# Nanobody variants against a glutaredoxin domain-containing protein from Acidithiobacillus

Target sequence: MLTVPETDITIYTTPCCTDCEAIKRYLQELGFQYIEQDASLPGVAEALEKHYGFRSVPLTVIGESFFCGTFAEQKPRIDEALSRREL

Starting nanobody, numbered sequentially along the chain: QVQLQESGGGLVQAGGSLRLSCAASERTLSYFNVGWFRQGPGKEREFAAAISFFGYRTYYADSVKGRFTISRDNDKNTVYLQMNSLKPDDTAVYYCAAGRPGGRRLRDFEYYVQYWGQGTQVTVSS

Modelled complex:
């Protein structure tokens, strides 16, 4: 049996976020599983700020790495992080 | 639904070179790990080369390592197999194949192929 993708990718999103949807679509097209967290919810936003020091979305977390900014800004770093997991 | 079409096959003398192309219609290959397999006369289809969706990771069968180079051009939605120093034993039908990476290893590519091309004949004469 081939490796089963592990859920160590989390994306923090808000409603009506174009870049959030772009990142989710990109991950879906690549076949990666991820957990989505709604950062507009009070408990989530507070946890984000406590854990990462900010609450900006989209926030993509892959293993120990995290990225913020537009999809265009995040994509090279997401690609590099996913590439490491492939190996 | 990915439709893969190979091209660039043909007849070539031993020691020569040939470049195969694999193009997709209707969907971008940039979301896929892509590879080449080959099937010689009377043999089973075997893995030859694969390239990751990024394009900077590659994996080769020992029989072609050093002679074949796989590459991709996402702007042209095309993957290439440059075959140098061809030998009669390289005579085969060459198949393009694609599969979603999804955290899977490139060396395991043959186990998660989702789409196959129709194949292109390469014949290497002595």
């Amino acid at each position: 049996m081939l490796t089963v993708p592990e859920t160590d990718i989390t994306i923090y999103t808000t409603p009506c976020c174009t870049d959030c949807e772009a990142i989710k679509r990109y991950l879906q097209e690549l076949g990666f599983q991820y957990i989505e967290q709604d950062a507009s919810l009070p408990g989530v936003a507070e946890a984000l700020e406590k854990h990462y020091g900010f609450r900006s979305v989209p926030l993509t977390v892959i293993g120990e790495s995290f990225f913020c900014g537009t999809f265009a800004e995040q994509k090279p770093r997401i690609d590099e992080a996913l590439s490491r997991r492939e190996l | 639904q990915v439709q893969l079409q190979e091209s660039g096959g043909g007849l070539v003398q031993a020691g020569g070179s040939l470049r195969l192309s694999c193009a997709a219609s209707e969907r971008t290959l940039s979301y896929f790990n892509v590879g080449w397999f080959r099937q010689g006369p009377g043999k089973e289809r075997e893995f030859a080369a694969a390239i990751s969706f990024f394009g900077y990771r590659t994996y080769y069968a020992d029989s072609v390592k050093g002679r074949f180079t796989i590459s991709r051009d996402n702007d042209k939605n095309t993957v290439y197999l440059q075959m140098n120093s061809l030998k009669p034993d390289d005579t085969a039908v060459y198949y393009c194949a694609a599969g979603r990476p999804g955290g899977r290893r490139l060396r395991d590519f043959e186990y998660y192929v989702q789409y196959w091309g129709q194949g292109t004949q390469v014949t290497v004469s002595s």

All structures and binding outcomes described here were computed, not measured.

## The CDR3 loop and CDR1

The first variant, P101V, ranked worse than the starting design, which remained the baseline. Pro101 in CDR3 had rested against the target's Leu30, whereas the valine variant could not be placed reliably on the target. Valine is also nonpolar, so the proline ring may have mattered for shaping the loop.

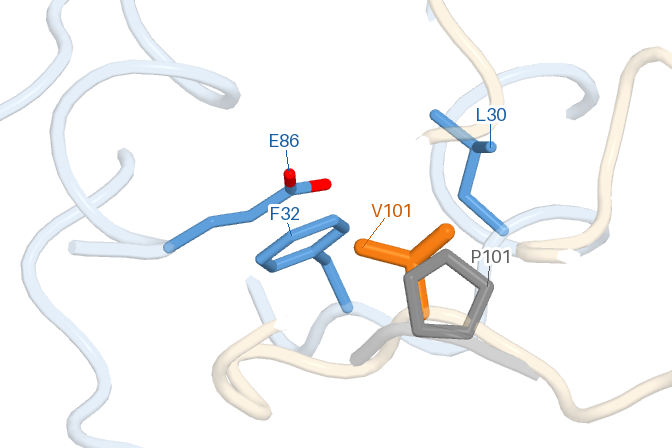
P101V near Leu30, Phe32 and Glu86, with the old side chain in gray, the new one in orange and target residues in blue. Only one of the repeated predictions is pictured each time, with dashes for its possible hydrogen bonds; the discussion ignores those that don't recur across predictions.

Y31T with Y56L left predicted affinity about the same and was not kept. In CDR1, Thr31 lay against the target's Tyr26, Glu29 and Leu30, as Tyr31 had, suggesting that this patch did not require an aromatic ring. In CDR2, Tyr56 had made no consistent contact, and Leu56 only grazed the target's Ser83.

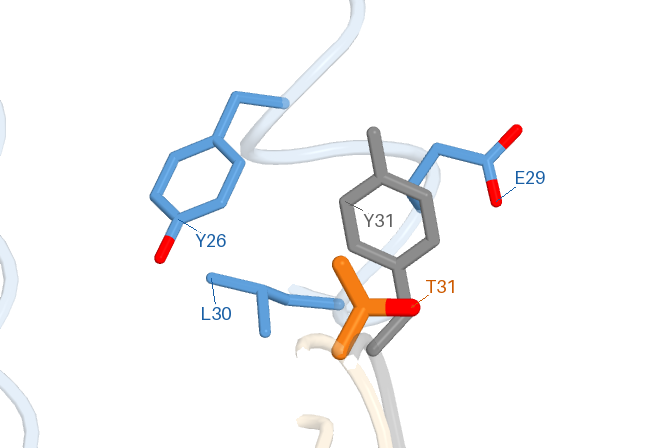
Y31T beside target Tyr26, Glu29 and Leu30.

R27M with Y111S was predicted to improve binding, and the pair became the baseline. Arg27 in CDR1 had formed a salt bridge with the target's Glu29, while Met27 had no lasting contact. In CDR3, Ser111 brushed the target's Leu2, where Tyr111 had had no regular partner. These contacts did not explain the gain, although the salt bridge was evidently dispensable.

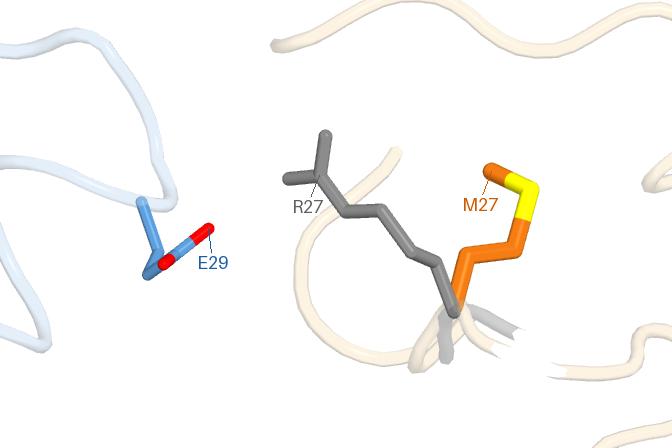
R27M and target Glu29.

## CDR2 and the target's C-terminal end

A variant combining F54W, R57H and S111G ranked better and was carried forward. In the baseline, Phe54 had touched the target's Ser83, and the larger Trp54 spread across Asp79, Glu80 and Ser83. His57 kept the arginine's contact with target Leu87, added one with Ser83 and hydrogen-bonded to Glu86. Gly111 lost the faint contact with Leu2. The binder's Leu106 also gained a backbone-to-backbone hydrogen bond with Glu86. Closer engagement of this helix was a plausible cause, but the edits' shares could not be separated here.

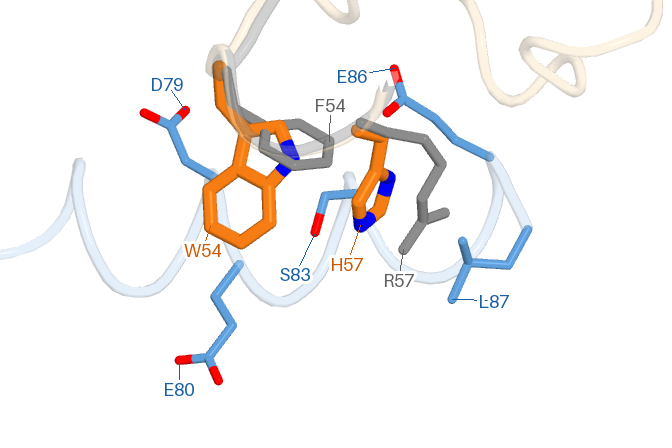
F54W and R57H with target Asp79, Glu80, Ser83, Glu86 and Leu87.

Predicted affinity was lower with the reversion H57R, so histidine stayed. Arg57 still reached the target's Leu87 but lacked the Ser83 contact and the hydrogen bond to Glu86. Histidine therefore helped in this background, probably through those interactions, even though arginine's charge might seem the natural match for a glutamate.

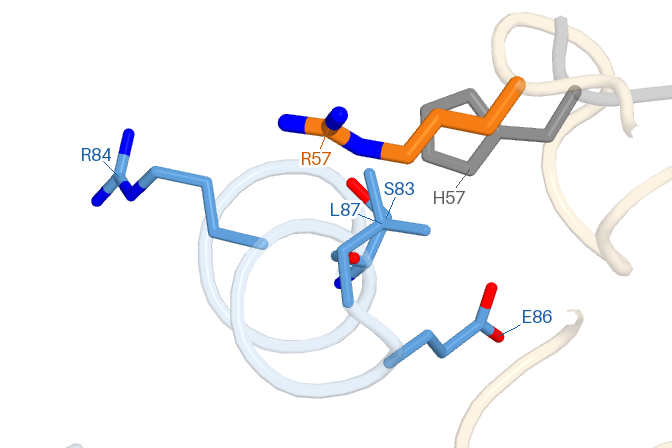
H57R among target Ser83, Arg84, Glu86 and Leu87.

## CDR1 and CDR3 around target Leu30

Together, Y31K, R104Y and L106I were predicted to impair binding severely. In the baseline, Tyr31 had covered the target's Tyr26, Glu29 and Leu30, Arg104 had skimmed Arg85 and Glu86, and Leu106 had bonded to Glu86 through the backbone. No dependable complex emerged for the variant. A charge beside Leu30 or a β-branched residue at position 106 could have been costly, but neither was isolated.

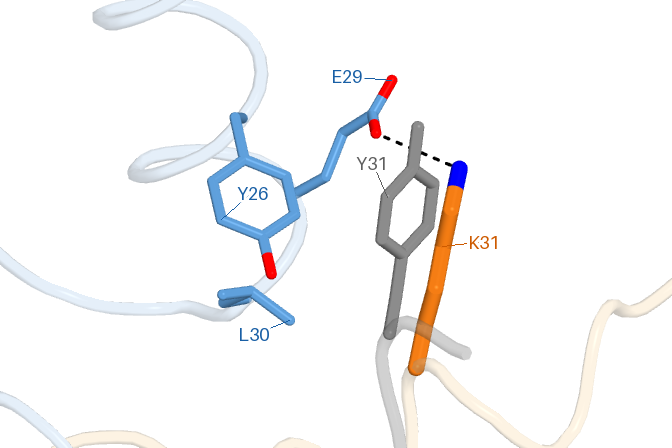
Y31K with target Tyr26, Glu29 and Leu30.

The CDR3 variant carrying P101G, G102D and G103Y ranked far worse than the baseline, and its binding geometry was unresolved. Pro101 had sat against the target's Leu30 and Phe32, Gly102 had formed a backbone hydrogen bond with Leu30, and Gly103 had lightly touched Phe32 and Arg85. Proline restricts a backbone, and glycine permits bends that other residues disfavor, so the edits may have undone the loop's shape.

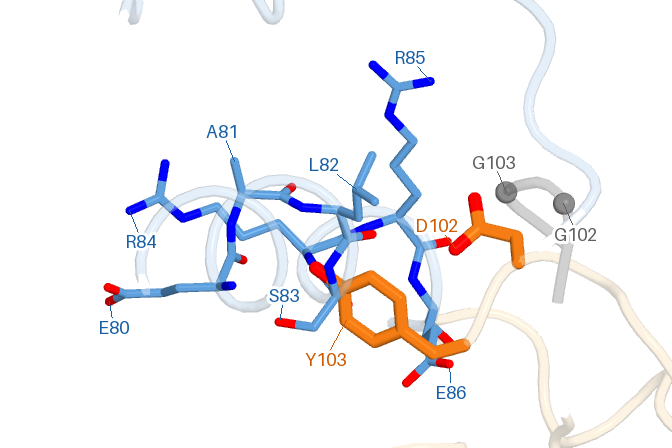
G103Y and G102D laid onto the earlier design's pose, with the target stretch from Glu80 to Glu86.

P101Y alone was expected to give a much weaker binder. Proline's fit against the target's Leu30 and Phe32 gave way to an uncertain placement of the whole nanobody. Since both valine and tyrosine had fared poorly, the position seemed to need proline's compact, constrained ring more than nonpolar surface as such.

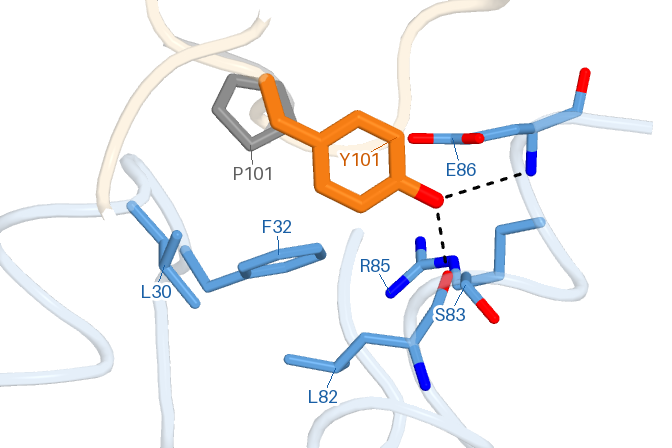
P101Y near target Leu30, Phe32, Leu82 and Glu86.

With Y31E, predicted affinity was far lower, and the baseline again stood. Of the tyrosine's target partners, Glu31 lost Tyr26 and Leu30 and kept only Glu29, bringing like charges close together. The binder's His57 also lost its hydrogen bond to Glu86. Repulsion and lost nonpolar contact probably both contributed, which would fit the earlier tolerance of neutral threonine.

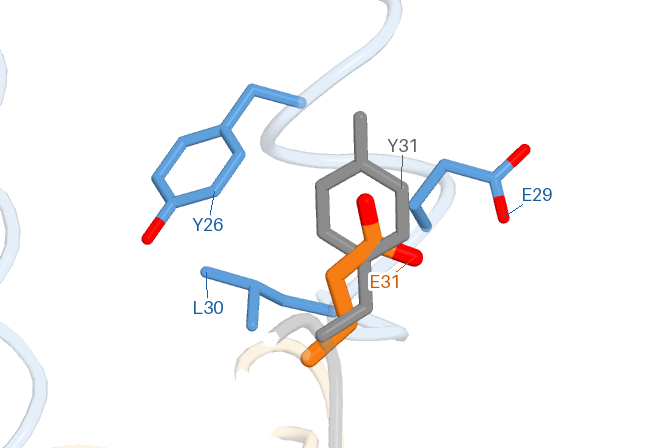
Y31E next to target Tyr26, Glu29 and Leu30.

## CDR2 at target Asp79 and Glu86

W54Q ranked far better and became the baseline. Trp54 had lain across the target's Asp79, Glu80 and Ser83. Gln54 stayed against Asp79 and hydrogen-bonded to both its backbone and Glu86. Nearby in the binder, Ser52 gained a contact and a hydrogen bond with Glu86, Asn33 lost its bond to that residue, and Phe53 shifted from Glu86 to Leu82. A neutral amide, able to donate and accept hydrogen bonds, apparently suited this acidic surface better than a bulky ring.

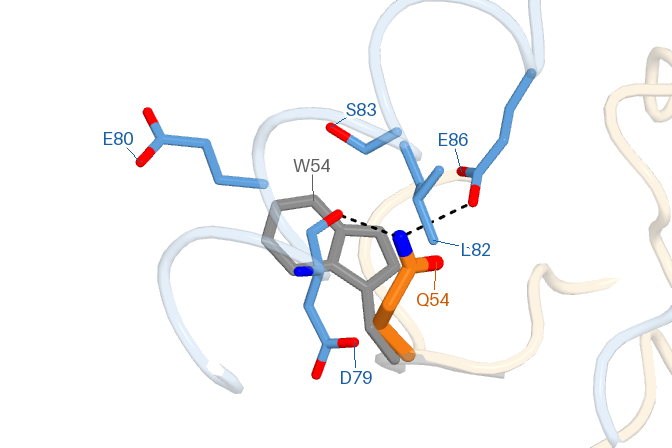
W54Q with target Asp79, Glu80, Leu82, Ser83 and Glu86.

In the Gln54 background, H57R ranked about level with the baseline and was not adopted. Arg57 gave up histidine's hydrogen bond to the target's Glu86, but bonded to the Ser83 backbone and lay against Glu86 and Leu87. In CDR3, Leu106 gained contact with Leu87, and Arg107 bonded to its backbone. These additions, along with the hold of Ser52 and Gln54 on Glu86, may explain why an edit that had been unfavorable was now tolerated.

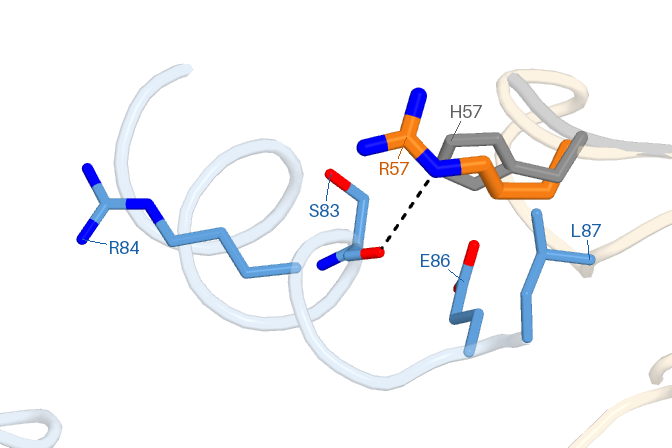
H57R alongside target Ser83, Arg84, Glu86 and Leu87.

## CDR3 at target Glu29 and Glu86

Pairing R100L with P101S was predicted to impair binding greatly, and no reliable arrangement of the complex was found. Arg100 had lain against the target's Glu29, forming a salt bridge and a hydrogen bond to its backbone, neither of which a leucine side chain can make. Pro101 had contacted Leu30 and Phe32. Because replacing the proline alone had already been unfavorable, the cost of losing the arginine remained unknown.

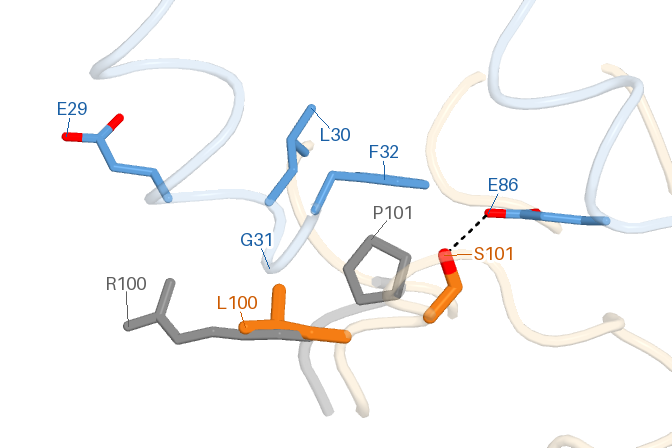
R100L and P101S with target Glu29, Leu30, Gly31, Phe32 and Glu86.

L106H was expected to be a far weaker binder than the baseline. The backbone hydrogen bond from Leu106 to the target's Glu86 disappeared, and His106 met Glu6 instead as the nanobody shifted position. Ser52 lost its hold on Glu86, and Gln54 its bond to the Asp79 backbone. New contacts of binder Asn33 and Tyr59 with Leu87, and of Arg100 with Leu30, did not compensate. The leucine side chain may have positioned the loop, even though its link to the target ran through the backbone.

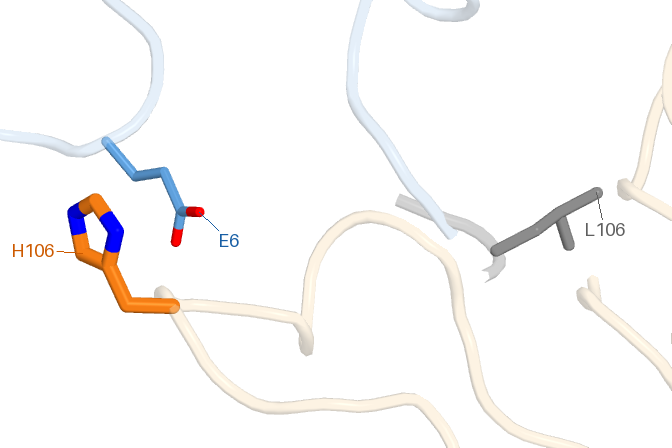
L106H and target Glu6, with the old binder laid onto the new pose.

## The CDR2 edge and the CDR3 turn

H57N with R107L made no appreciable difference to predicted affinity, so the baseline was retained. Like histidine, Asn57 hydrogen-bonded to the target's Glu86 and touched Leu87, and it also bonded to the Ser83 backbone. The binder's Tyr56 picked up a contact with Glu80. Neither arginine nor leucine at CDR3 position 107 engaged the target consistently. A small amide thus appeared able to fill histidine's role.

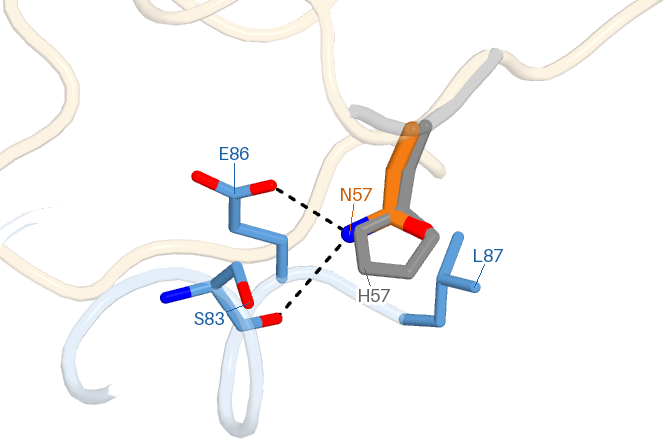
H57N with target Ser83, Glu86 and Leu87.

The single edit G103Q ranked worse than the baseline. Gly103 had made only glancing contact with the target's Phe32 and Arg85. Gln103 settled against Phe32, but the binder's Arg100 no longer lay closely against Glu29. The added side chain may have bought its contact at the expense of the loop's overall fit.

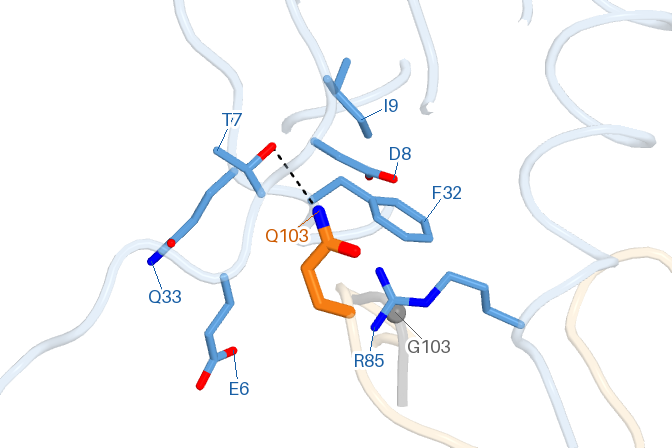
G103Q near target Asp8, Ile9, Phe32, Gln33 and Arg85.

Predicted affinity was much lower when P101V, G102L and G103M were combined, and the model could not settle on a binding position. The original residues had fitted along the target's Leu30, Phe32 and Arg85, with Gly102 bonding to the Leu30 backbone. Larger nonpolar side chains might seem suited to Leu30 and Phe32, but they probably crowded or reshaped the turn. The individual effects were not separable.

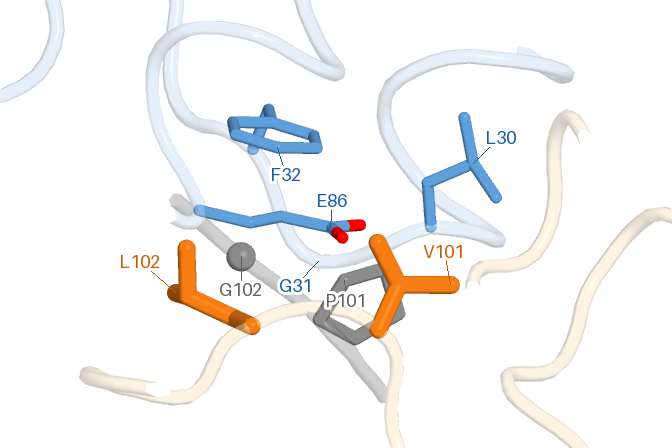
G102L and P101V near target Leu30, Gly31, Phe32 and Glu86.

## CDR2 between the target's helices

F53M was predicted to impair binding sharply. Phe53 had bridged the target's Leu30 and Leu82, which lie on separate helices, whereas the methionine variant yielded no trustworthy complex. Methionine is hydrophobic but flexible, so a rigid, flat ring may have been needed to fill this space.

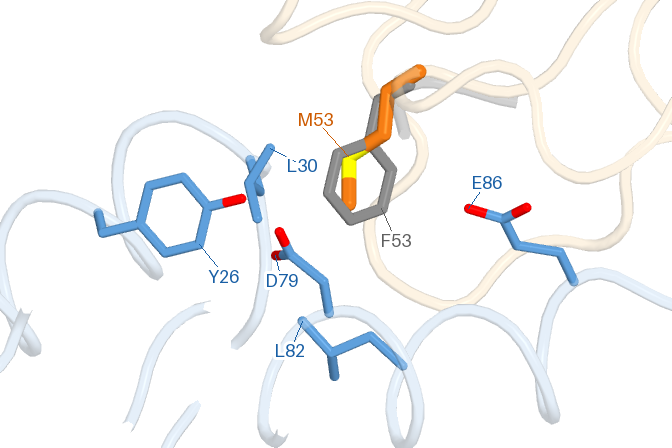
F53M among target Tyr26, Leu30, Asp79, Leu82 and Glu86.

Q54K with R107W ranked far worse and was not kept. Lys54 stayed against the target's Asp79 and formed a salt bridge with it, but came close to the like-charged Lys75 and lost glutamine's hydrogen bonds. Trp107 just reached Leu87, where Arg107 had had no stable contact. The binder's His57 traded its bond to Glu86 for one to the Ser83 backbone, while Ser52 loosened against Glu86 and Tyr56 left Asp79. Phe53 gained contact with Glu86, and Arg100 with Leu30. Disruption of the CDR2 network was a likely cause, although a contribution from Trp107 could not be excluded.

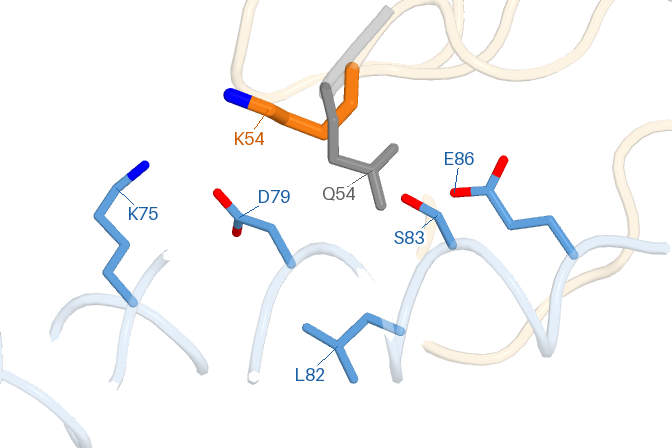
Q54K with target Lys75, Asp79, Leu82, Ser83 and Glu86.

## The complete interface

The best design was the baseline established by W54Q, which differed from the start by R27M, F54Q, R57H and Y111G. It ranked far better than the starting nanobody, and its interface was predicted with confidence.

Final sequence: QVQLQESGGGLVQAGGSLRLSCAASEMTLSYFNVGWFRQGPGKEREFAAAISFQGYHTYYADSVKGRFTISRDNDKNTVYLQMNSLKPDDTAVYYCAAGRPGGRRLRDFEGYVQYWGQGTQVTVSS

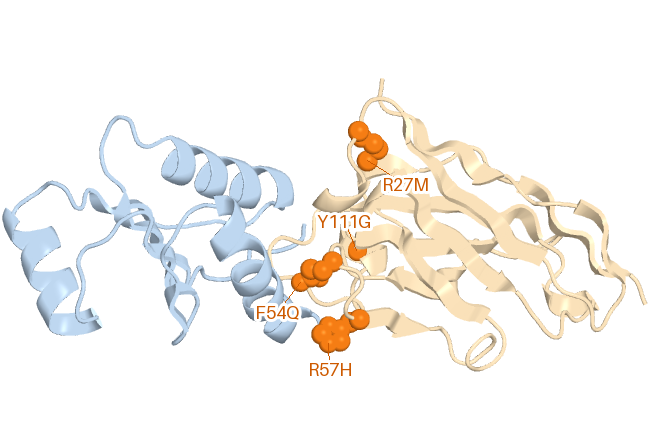
The whole final complex, with the target in pale blue, the binder in pale orange and side chains that differ from the start as orange spheres.

The predictions favored nonpolar contact around the target's Leu30. This came from an aromatic Phe53 reaching across to Leu82, from Pro101 against Phe32, and from an uncharged residue at binder position 31, either tyrosine or possibly threonine. They also favored leaving the Arg100-Pro101-Gly102-Gly103 turn intact, with arginine paired to the target's Glu29 and Gly102 bonded to the Leu30 backbone, although Arg100 and Gly102 were never varied alone.

At the target's C-terminal end, the predictions favored neutral hydrogen-bonding side chains: Gln54 between Asp79 and Glu86, Ser52 at Glu86, and histidine or asparagine at position 57, where arginine was tolerated only alongside Gln54. Binder Tyr56 against Asp79 and Ser83, Arg105 against Glu86 and Leu87, and Leu106 bonded to the Glu86 backbone completed this side.

They disfavored an acidic residue at binder position 31, any tested replacement of Pro101, added bulk at Gly103, methionine at 53, histidine at 106 and probably lysine at 54. On this target, gaining a salt bridge or a larger contact surface was less reliably favored than preserving the CDR3 turn and the hydrogen bonds around Glu86.